User: A phenylalanine on the first strand of my target sits at a binding site shared with helices and an arginine-rich loop. The target is a type II toxin-antitoxin system RelE/ParE family toxin from Deinococcus.

Target sequence: MPFVLYRRPNARRAAILDDLLAMADTGQQDAVNTAITMLSDLFEHGHRSSYAQKLQGLPIWELKSHARGGAKGSTRIYFYFRRNGDVVIVNAEIKAGNAPSAPLLREAALTALQDGQRS

Starting 67-residue minibinder: MRRETERERRERLFEELARRILRGDPRAYLDLADEFADEDGGSEEEFFEILLEAYREAIERRRREAR

Co-folded model of the target and the binder:
Amino acid sequence: MPFVLYRRPNARRAAILDDLLAMADTGQQDAVNTAITMLSDLFEHGHRSSYAQKLQGLPIWELKSHARGGAKGSTRIYFYFRRNGDVVIVNAEIKAGNAPSAPLLREAALTALQDGQRS
Amino acid sequence: MRRETERERRERLFEELARRILRGDPRAYLDLADEFADEDGGSEEEFFEILLEAYREAIERRRREAR
């Protein structure tokens, strides 16, 4: 399944790589490893991944770890599908609570909306 | 004279990623993204695909050994 990585304007790296590196730099090693686990599952299974969930009312999906507490498994990744079958990986965050991060969620939703209007 | 195939470069990256993944330090395996882009002219999507494949292989090996 082809992955496409979103890049922020003028960024040297894809947003997902920047986000994961930032997590690694702040000592969130288990969260990064969990993120890679979920991405590997998405790459293999697509929308049938057990981590994948469509967000109600938004044009995006999330990969969400099931475990709560500490750095272990507390990761969300936002993504969406293009009509041509590409999976666009947008960004990632540490799951600090039950609510998503508003800025990252907004970034992912706007990216997906703008991409769909141009595709 | 010397020919470096894209396949040989991907295999080198895969093996180095697998080694670093088994260390359990994501900074170590993520650092290869810039090296792959700079030294091999590879795309980030290509790096990411190889990383996911190497990660899956490394985890499956660890599970078999722990049985």
């Amino acid at each position: 399944m082809p992955f496409v990585l979103y890049r922020r304007p003028n960024a040297r790296r894809a947003a997902i790589l920047d986000d994961l590196l930032a997590m690694a730099d702040t000592g969130q090693q288990d969260a990064v490893n969990t993120a890679i686990t979920m991405l590997s599952d998405l790459f293999e299974h697509g929308h049938r991944s057990s981590y994948a969930q469509k967000l109600q009312g938004l044009p995006i999906w999330e990969l969400k770890s099931h475990a709560r507490g500490g750095a272990k498994g507390s990761t969300r990744i936002y993504f969406y599908f293009r009509r041509n079958g590409d999976v666009v990986i947008v960004n990632a965050e540490i799951k600090a609570g039950n609510a998503p991060s508003a800025p990252l969620l907004r970034e992912a939703a706007l990216t997906a909306l703008q991409d769909g209007q141009r595709s | 004279m010397r020919r470096e195939t894209e396949r040989e470069r991907r295999e080198r990256l895969f093996e180095e990623l697998a080694r670093r993944i088994l260390r359990g330090d994501p900074r170590a395996y993520l650092d290869l993204a810039d090296e792959f882009a700079d030294e091999d002219g590879g795309s980030e999507e290509e790096f990411f695909e190889i990383l996911l494949e190497a990660y899956r292989e490394a985890i499956e090996r660890r599970r078999r050994e722990a049985r």

What kind of evidence is there for how they interact?

Advisor: All structures and binding effects here are computed, and none of the binders has been made or assayed. Each mutant is compared with the parent, the best design so far.

User: What does Leu30Ile do in the binder's second helix?

Advisor: It is predicted to bind worse. Leu30 rests against target Leu20 and Leu21, and isoleucine keeps both while adding target Leu17. The contacts don't explain the drop, though a beta-branched side chain may suit the helix less well.

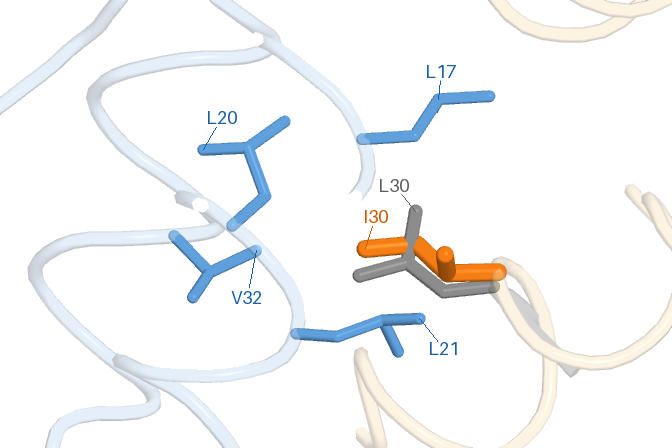
Leu30Ile, with the old side chain gray, the new one orange, and target Leu17, Leu20, Leu21 and Val32 blue. Each close-up shows one of several predicted models, with close polar atoms joined by dashes; only those that persist from model to model count as bonds in the text.

User: And Tyr29His, next door?

Advisor: Predicted affinity falls sharply. Tyrosine hydrogen-bonds to target Asn33 and lies against target Ile36, while the shorter, more polar histidine holds no lasting contact. Binder Tyr55 also loses its hold on target Thr37.

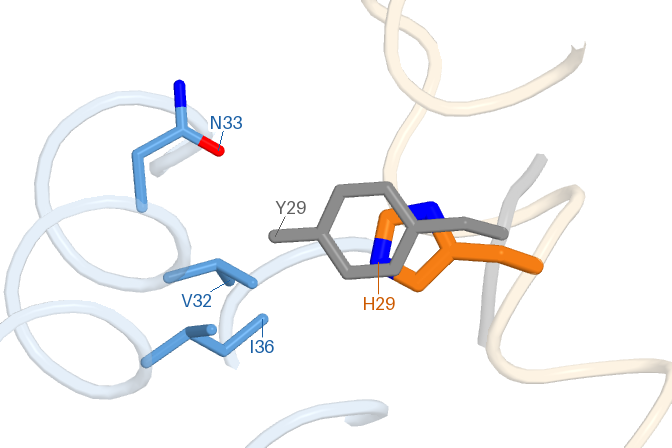
Tyr29His beside target Val32, Asn33 and Ile36.

User: What about Glu49Gln in the third helix?

Advisor: Predicted binding is essentially unchanged. Either side chain leans on target Phe43, so the charge seems to matter little. The parent keeps glutamate.

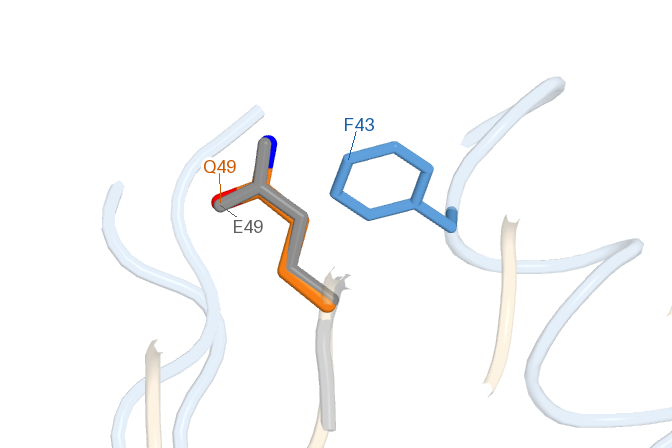
Glu49Gln with target Phe43.

User: How does Glu44Met fare in that helix?

Advisor: It is predicted to bind about as well, and is not kept. Binder Glu44 forms a salt bridge with target Arg7, hydrogen-bonds to the target's Ala14 backbone, and touches its Arg13, Ala14 and Leu17. Methionine retains only the packing against Ala14. Binder Phe48 also leaves target Phe3, but binder Leu30 and Ala33 gain target Leu17, which may compensate.

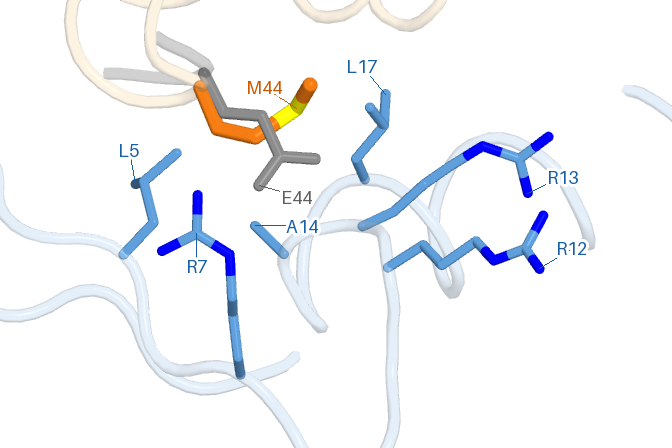
Glu44Met near target Arg7, Arg13, Ala14 and Leu17.

User: Back in the second helix, Arg27Phe?

Advisor: This mutant is expected to be a much weaker binder. The ring still touches target Leu21 but cannot replace arginine's salt bridge to target Asp25. Binder Tyr29 also slips off target Ile36, and binder Tyr55 loses its hydrogen bonds, suggesting that the charge pair helps position the binder.

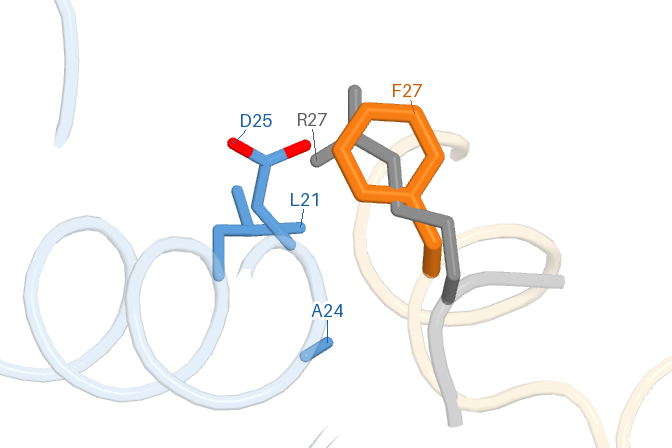
Arg27Phe beside target Leu21, Ala24 and Asp25.

User: What happens with Phe47Leu in the third helix?

Advisor: The swap is computed to be strongly unfavorable. Phe47 only grazes target Leu17, yet the mutant cannot be placed reliably on the target. So slight a contact doesn't explain this; perhaps the ring supports the binder's own fold.

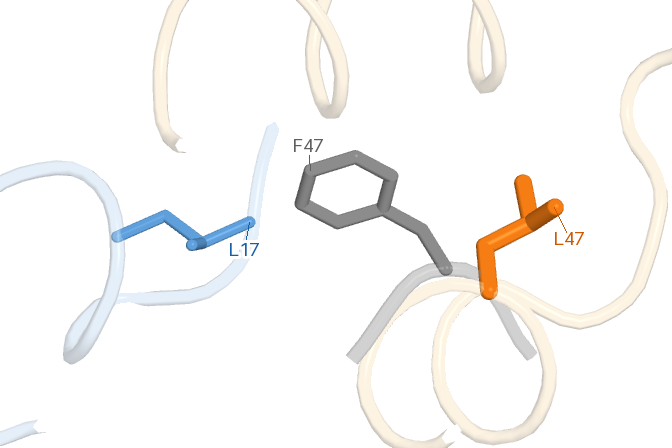
Phe47Leu near target Leu17.

User: And Tyr29Phe + Glu49Ser together?

Advisor: Predicted binding is far weaker. Phenylalanine stays against target Ile36 but lacks the hydroxyl that bonds to target Asn33, and serine hardly reaches target Phe43. Binder Pro26, Arg27 and Leu52 lose some packing too. Neither swap can be blamed separately.

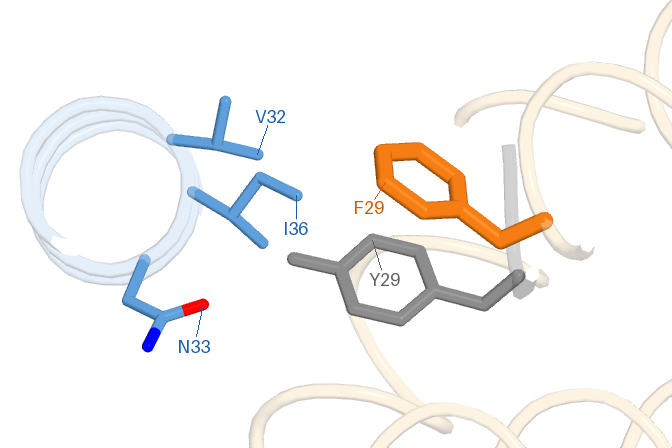
Tyr29Phe with target Val32, Asn33 and Ile36.

User: What does Tyr55Met do, farther along the third helix?

Advisor: Predicted affinity rises, and this mutant becomes the parent. Tyrosine hydrogen-bonds to the target's Thr37 and Asn33 backbone and touches its Ile36 and Thr37. Methionine keeps only Ile36. However, binder Leu51 now meets Ile36 too, and the binder's Gly24 backbone bonds to target Asn33. A flexible, nonpolar side chain may let the surfaces settle together.

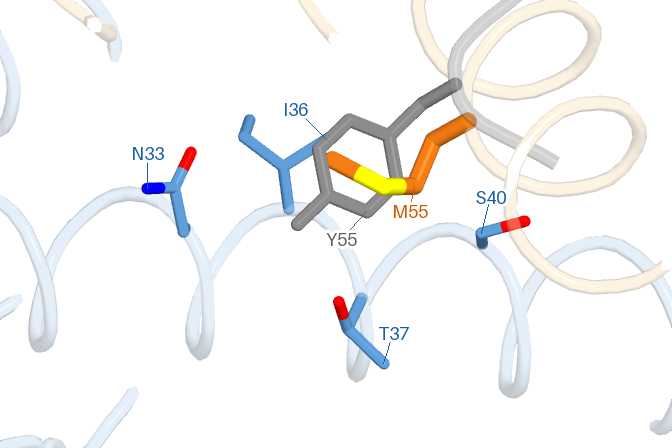
Tyr55Met beside target Asn33, Ile36, Thr37 and Ser40.

User: On that parent, what about Glu44Trp?

Advisor: It is predicted to bind far worse. No dependable bound arrangement emerges once tryptophan replaces the glutamate facing target Arg7, Arg13 and Ala14. Since methionine is tolerated here, the bulky, rigid ring is a likelier cause than the lost charge.

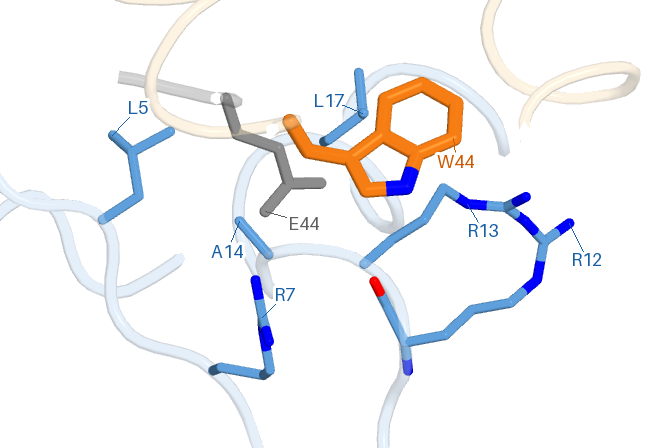
Glu44Trp near target Arg7, Arg13, Ala14 and Leu17.

User: And Leu52Gly, in the third helix?

Advisor: This swap is computed to be favorable, and it is carried forward. Glycine gives up leucine's packing against target Phe3, Leu39, Ser40 and Phe43, keeping only a backbone hydrogen bond to Ser40. Elsewhere, binder Tyr29 gains target Val32, and binder Leu30 and Ala33 reach target Leu17 as binder Glu44 leaves it. Hydrogen bonds from binder Gly24 and Asp25 disappear. Glycine usually destabilizes a helix, but removing bulk here may let the second helix sit more snugly.

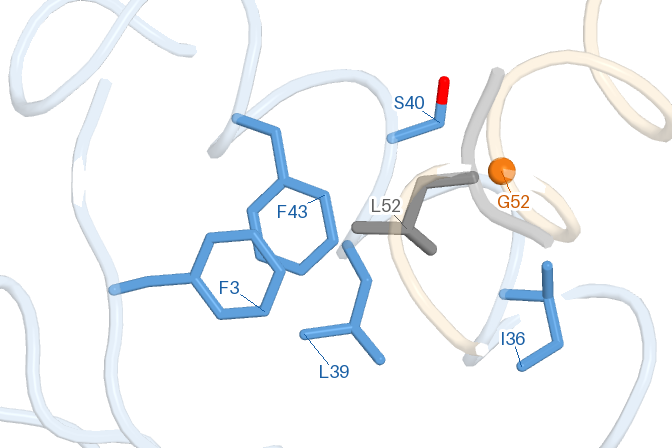
Leu52Gly with target Phe3, Leu39, Ser40 and Phe43.

User: What about Arg67Gln at the binder's tail?

Advisor: Predicted affinity holds about level, and the parent stays. Neither residue makes a persistent contact with the target.

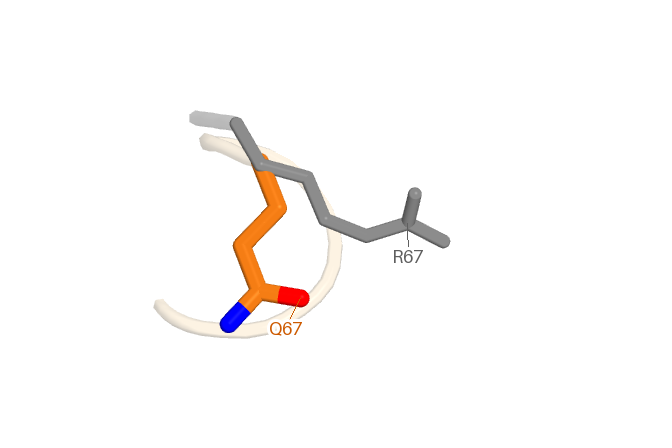
Arg67Gln, with no target residue near enough to draw.

User: How about Arg23Ala + Ala33Val, in the first and second helices?

Advisor: The pair is expected to give a much weaker binder. In the parent, Arg23 has no stable target contact and Ala33 touches target Leu17. The mutant has no trustworthy placement, and this pair alone cannot show which swap is responsible.

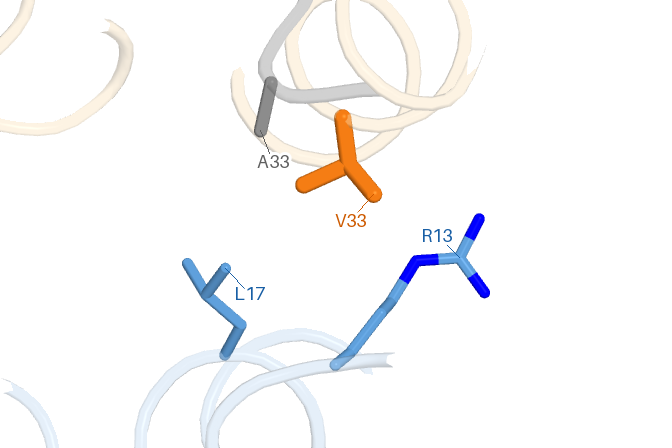
Ala33Val near target Arg13 and Leu17.

User: And Glu53Leu in the third helix?

Advisor: It is computed to be roughly neutral, and is not adopted. Glutamate merely brushes target Ser40, and leucine finds no lasting partner. Binder Ile59 loses target Thr37 at little apparent cost.

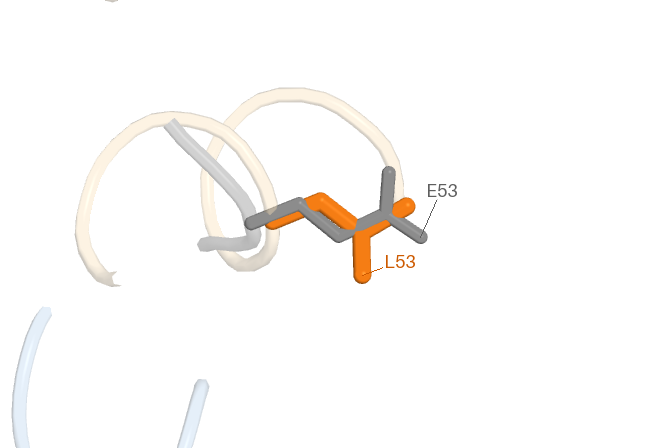
Glu53Leu, with no target residue within drawing range.

User: What does Arg27Lys + Asp34Asn do?

Advisor: Predicted affinity falls steeply. The parent's second helix pairs Arg27 with target Asp25 and Asp34 with target Arg13, while the mutant yields no convincing complex. Lysine shortens one charged side chain and asparagine neutralizes the other, so either or both could matter.

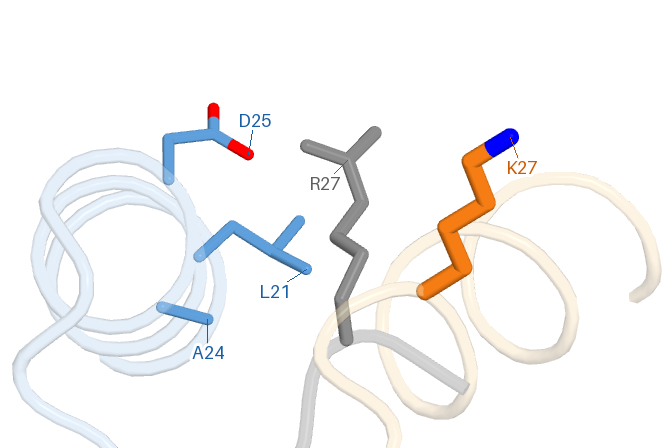
Arg27Lys beside target Leu21, Ala24 and Asp25.

User: And Ala33Val by itself?

Advisor: It is predicted to bind far worse. Alanine fits against target Leu17, but with valine the binder's position becomes uncertain, possibly because this parent cannot accommodate the branching. This swap would be enough to account for the result with Arg23Ala + Ala33Val.

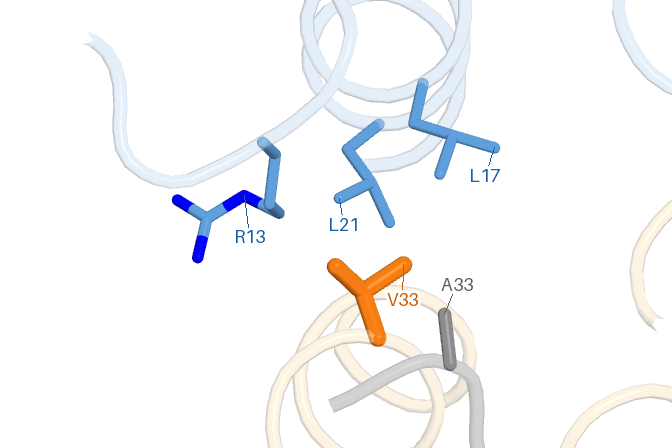
Ala33Val with target Arg13, Leu17 and Leu21.

User: What about Pro26Ala + Ala33Val, both in the second helix?

Advisor: Predicted binding is stronger, and both swaps enter the parent. Ala26 keeps proline's contacts with target Gln29 and Val32 and adds a backbone hydrogen bond to Gln29; unlike proline, alanine has an amide hydrogen to donate. Val33 now sits against target Leu17, and binder Asp38 and Glu44 gain salt bridges to target Arg13. Replacing proline may let the helix adjust to valine, though the effect of Pro26Ala alone is unknown.

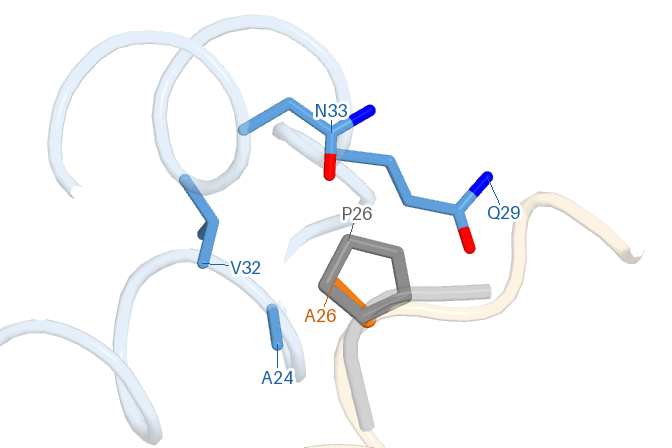
Pro26Ala near target Ala24, Gln29, Val32 and Asn33.

User: How does Phe48Leu fare in the third helix?

Advisor: It is computed to be highly unfavorable. Phe48 fills a hydrophobic pocket lined by target Phe3, Leu5, Ile16, Leu17, Leu20, Ile36 and Leu39. With leucine, no reliable docking is found, probably because the smaller side chain leaves the pocket underfilled.

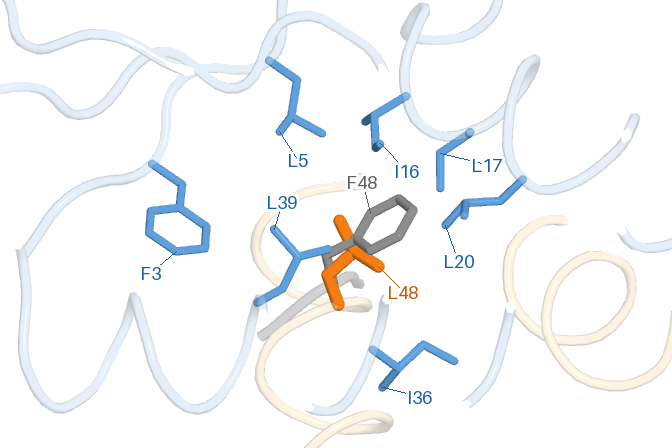
Phe48Leu among target Phe3, Leu5, Ile16, Leu17, Leu20, Ile36 and Leu39.

User: And Asp38Glu in the second helix?

Advisor: Predicted binding is much weaker. Aspartate pairs with target Arg12 and Arg13, whereas glutamate holds neither, and binder Glu44 loses its bridge to Arg13 too. The charge is the same, so the extra length probably spoils the geometry.

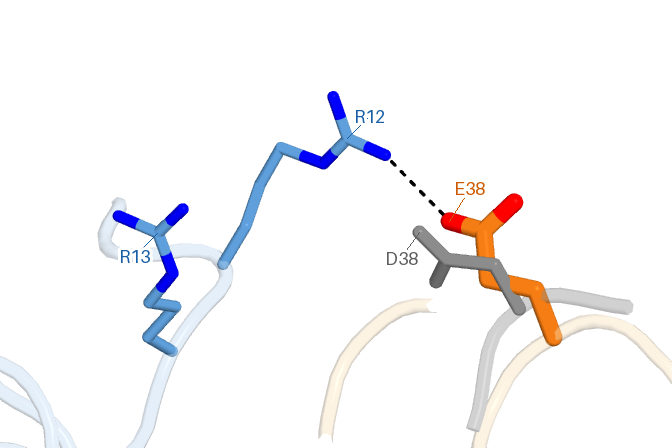
Asp38Glu beside target Arg12 and Arg13.

User: Which design comes out best overall?

Advisor: The one carrying Pro26Ala + Ala33Val + Leu52Gly + Tyr55Met. It is predicted to bind far better than the start, with a confidently modelled interface.

Final sequence: MRRETERERRERLFEELARRILRGDARAYLDLVDEFADEDGGSEEEFFEILGEAMREAIERRRREAR

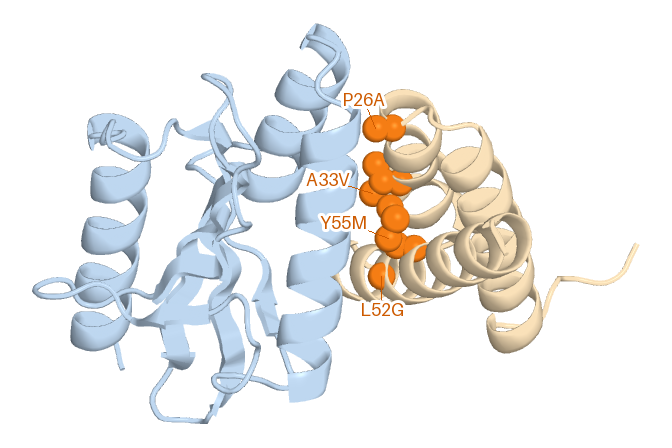
The final complex, with the target pale blue, the binder pale orange, and side chains that differ from the start as orange spheres.

User: So what does this target want from a binder?

Advisor: The predictions favor a hydrophobic center, with binder Phe48 in the pocket, Leu30 and Val33 against target Leu17, and binder Leu51 and Met55 over target Ile36. They prefer glycine to leucine at binder position 52, and accept Val33 only alongside Ala26.

Around that center, they favor well-matched polar partners: binder Tyr29 for target Asn33, binder Arg27 for target Asp25, and the binder's acidic Asp34, Asp38, Glu44 and Glu45 for the target's Arg7, Arg12 and Arg13, although methionine is tolerated at 44 in the starting design.

In the binder, they argue against shrinking Phe47 or Phe48 to leucine, and against phenylalanine at 27, histidine at 29, isoleucine at 30, glutamate at 38 and tryptophan at 44. Even a conservative swap can carry a large predicted cost when its length or shape doesn't fit.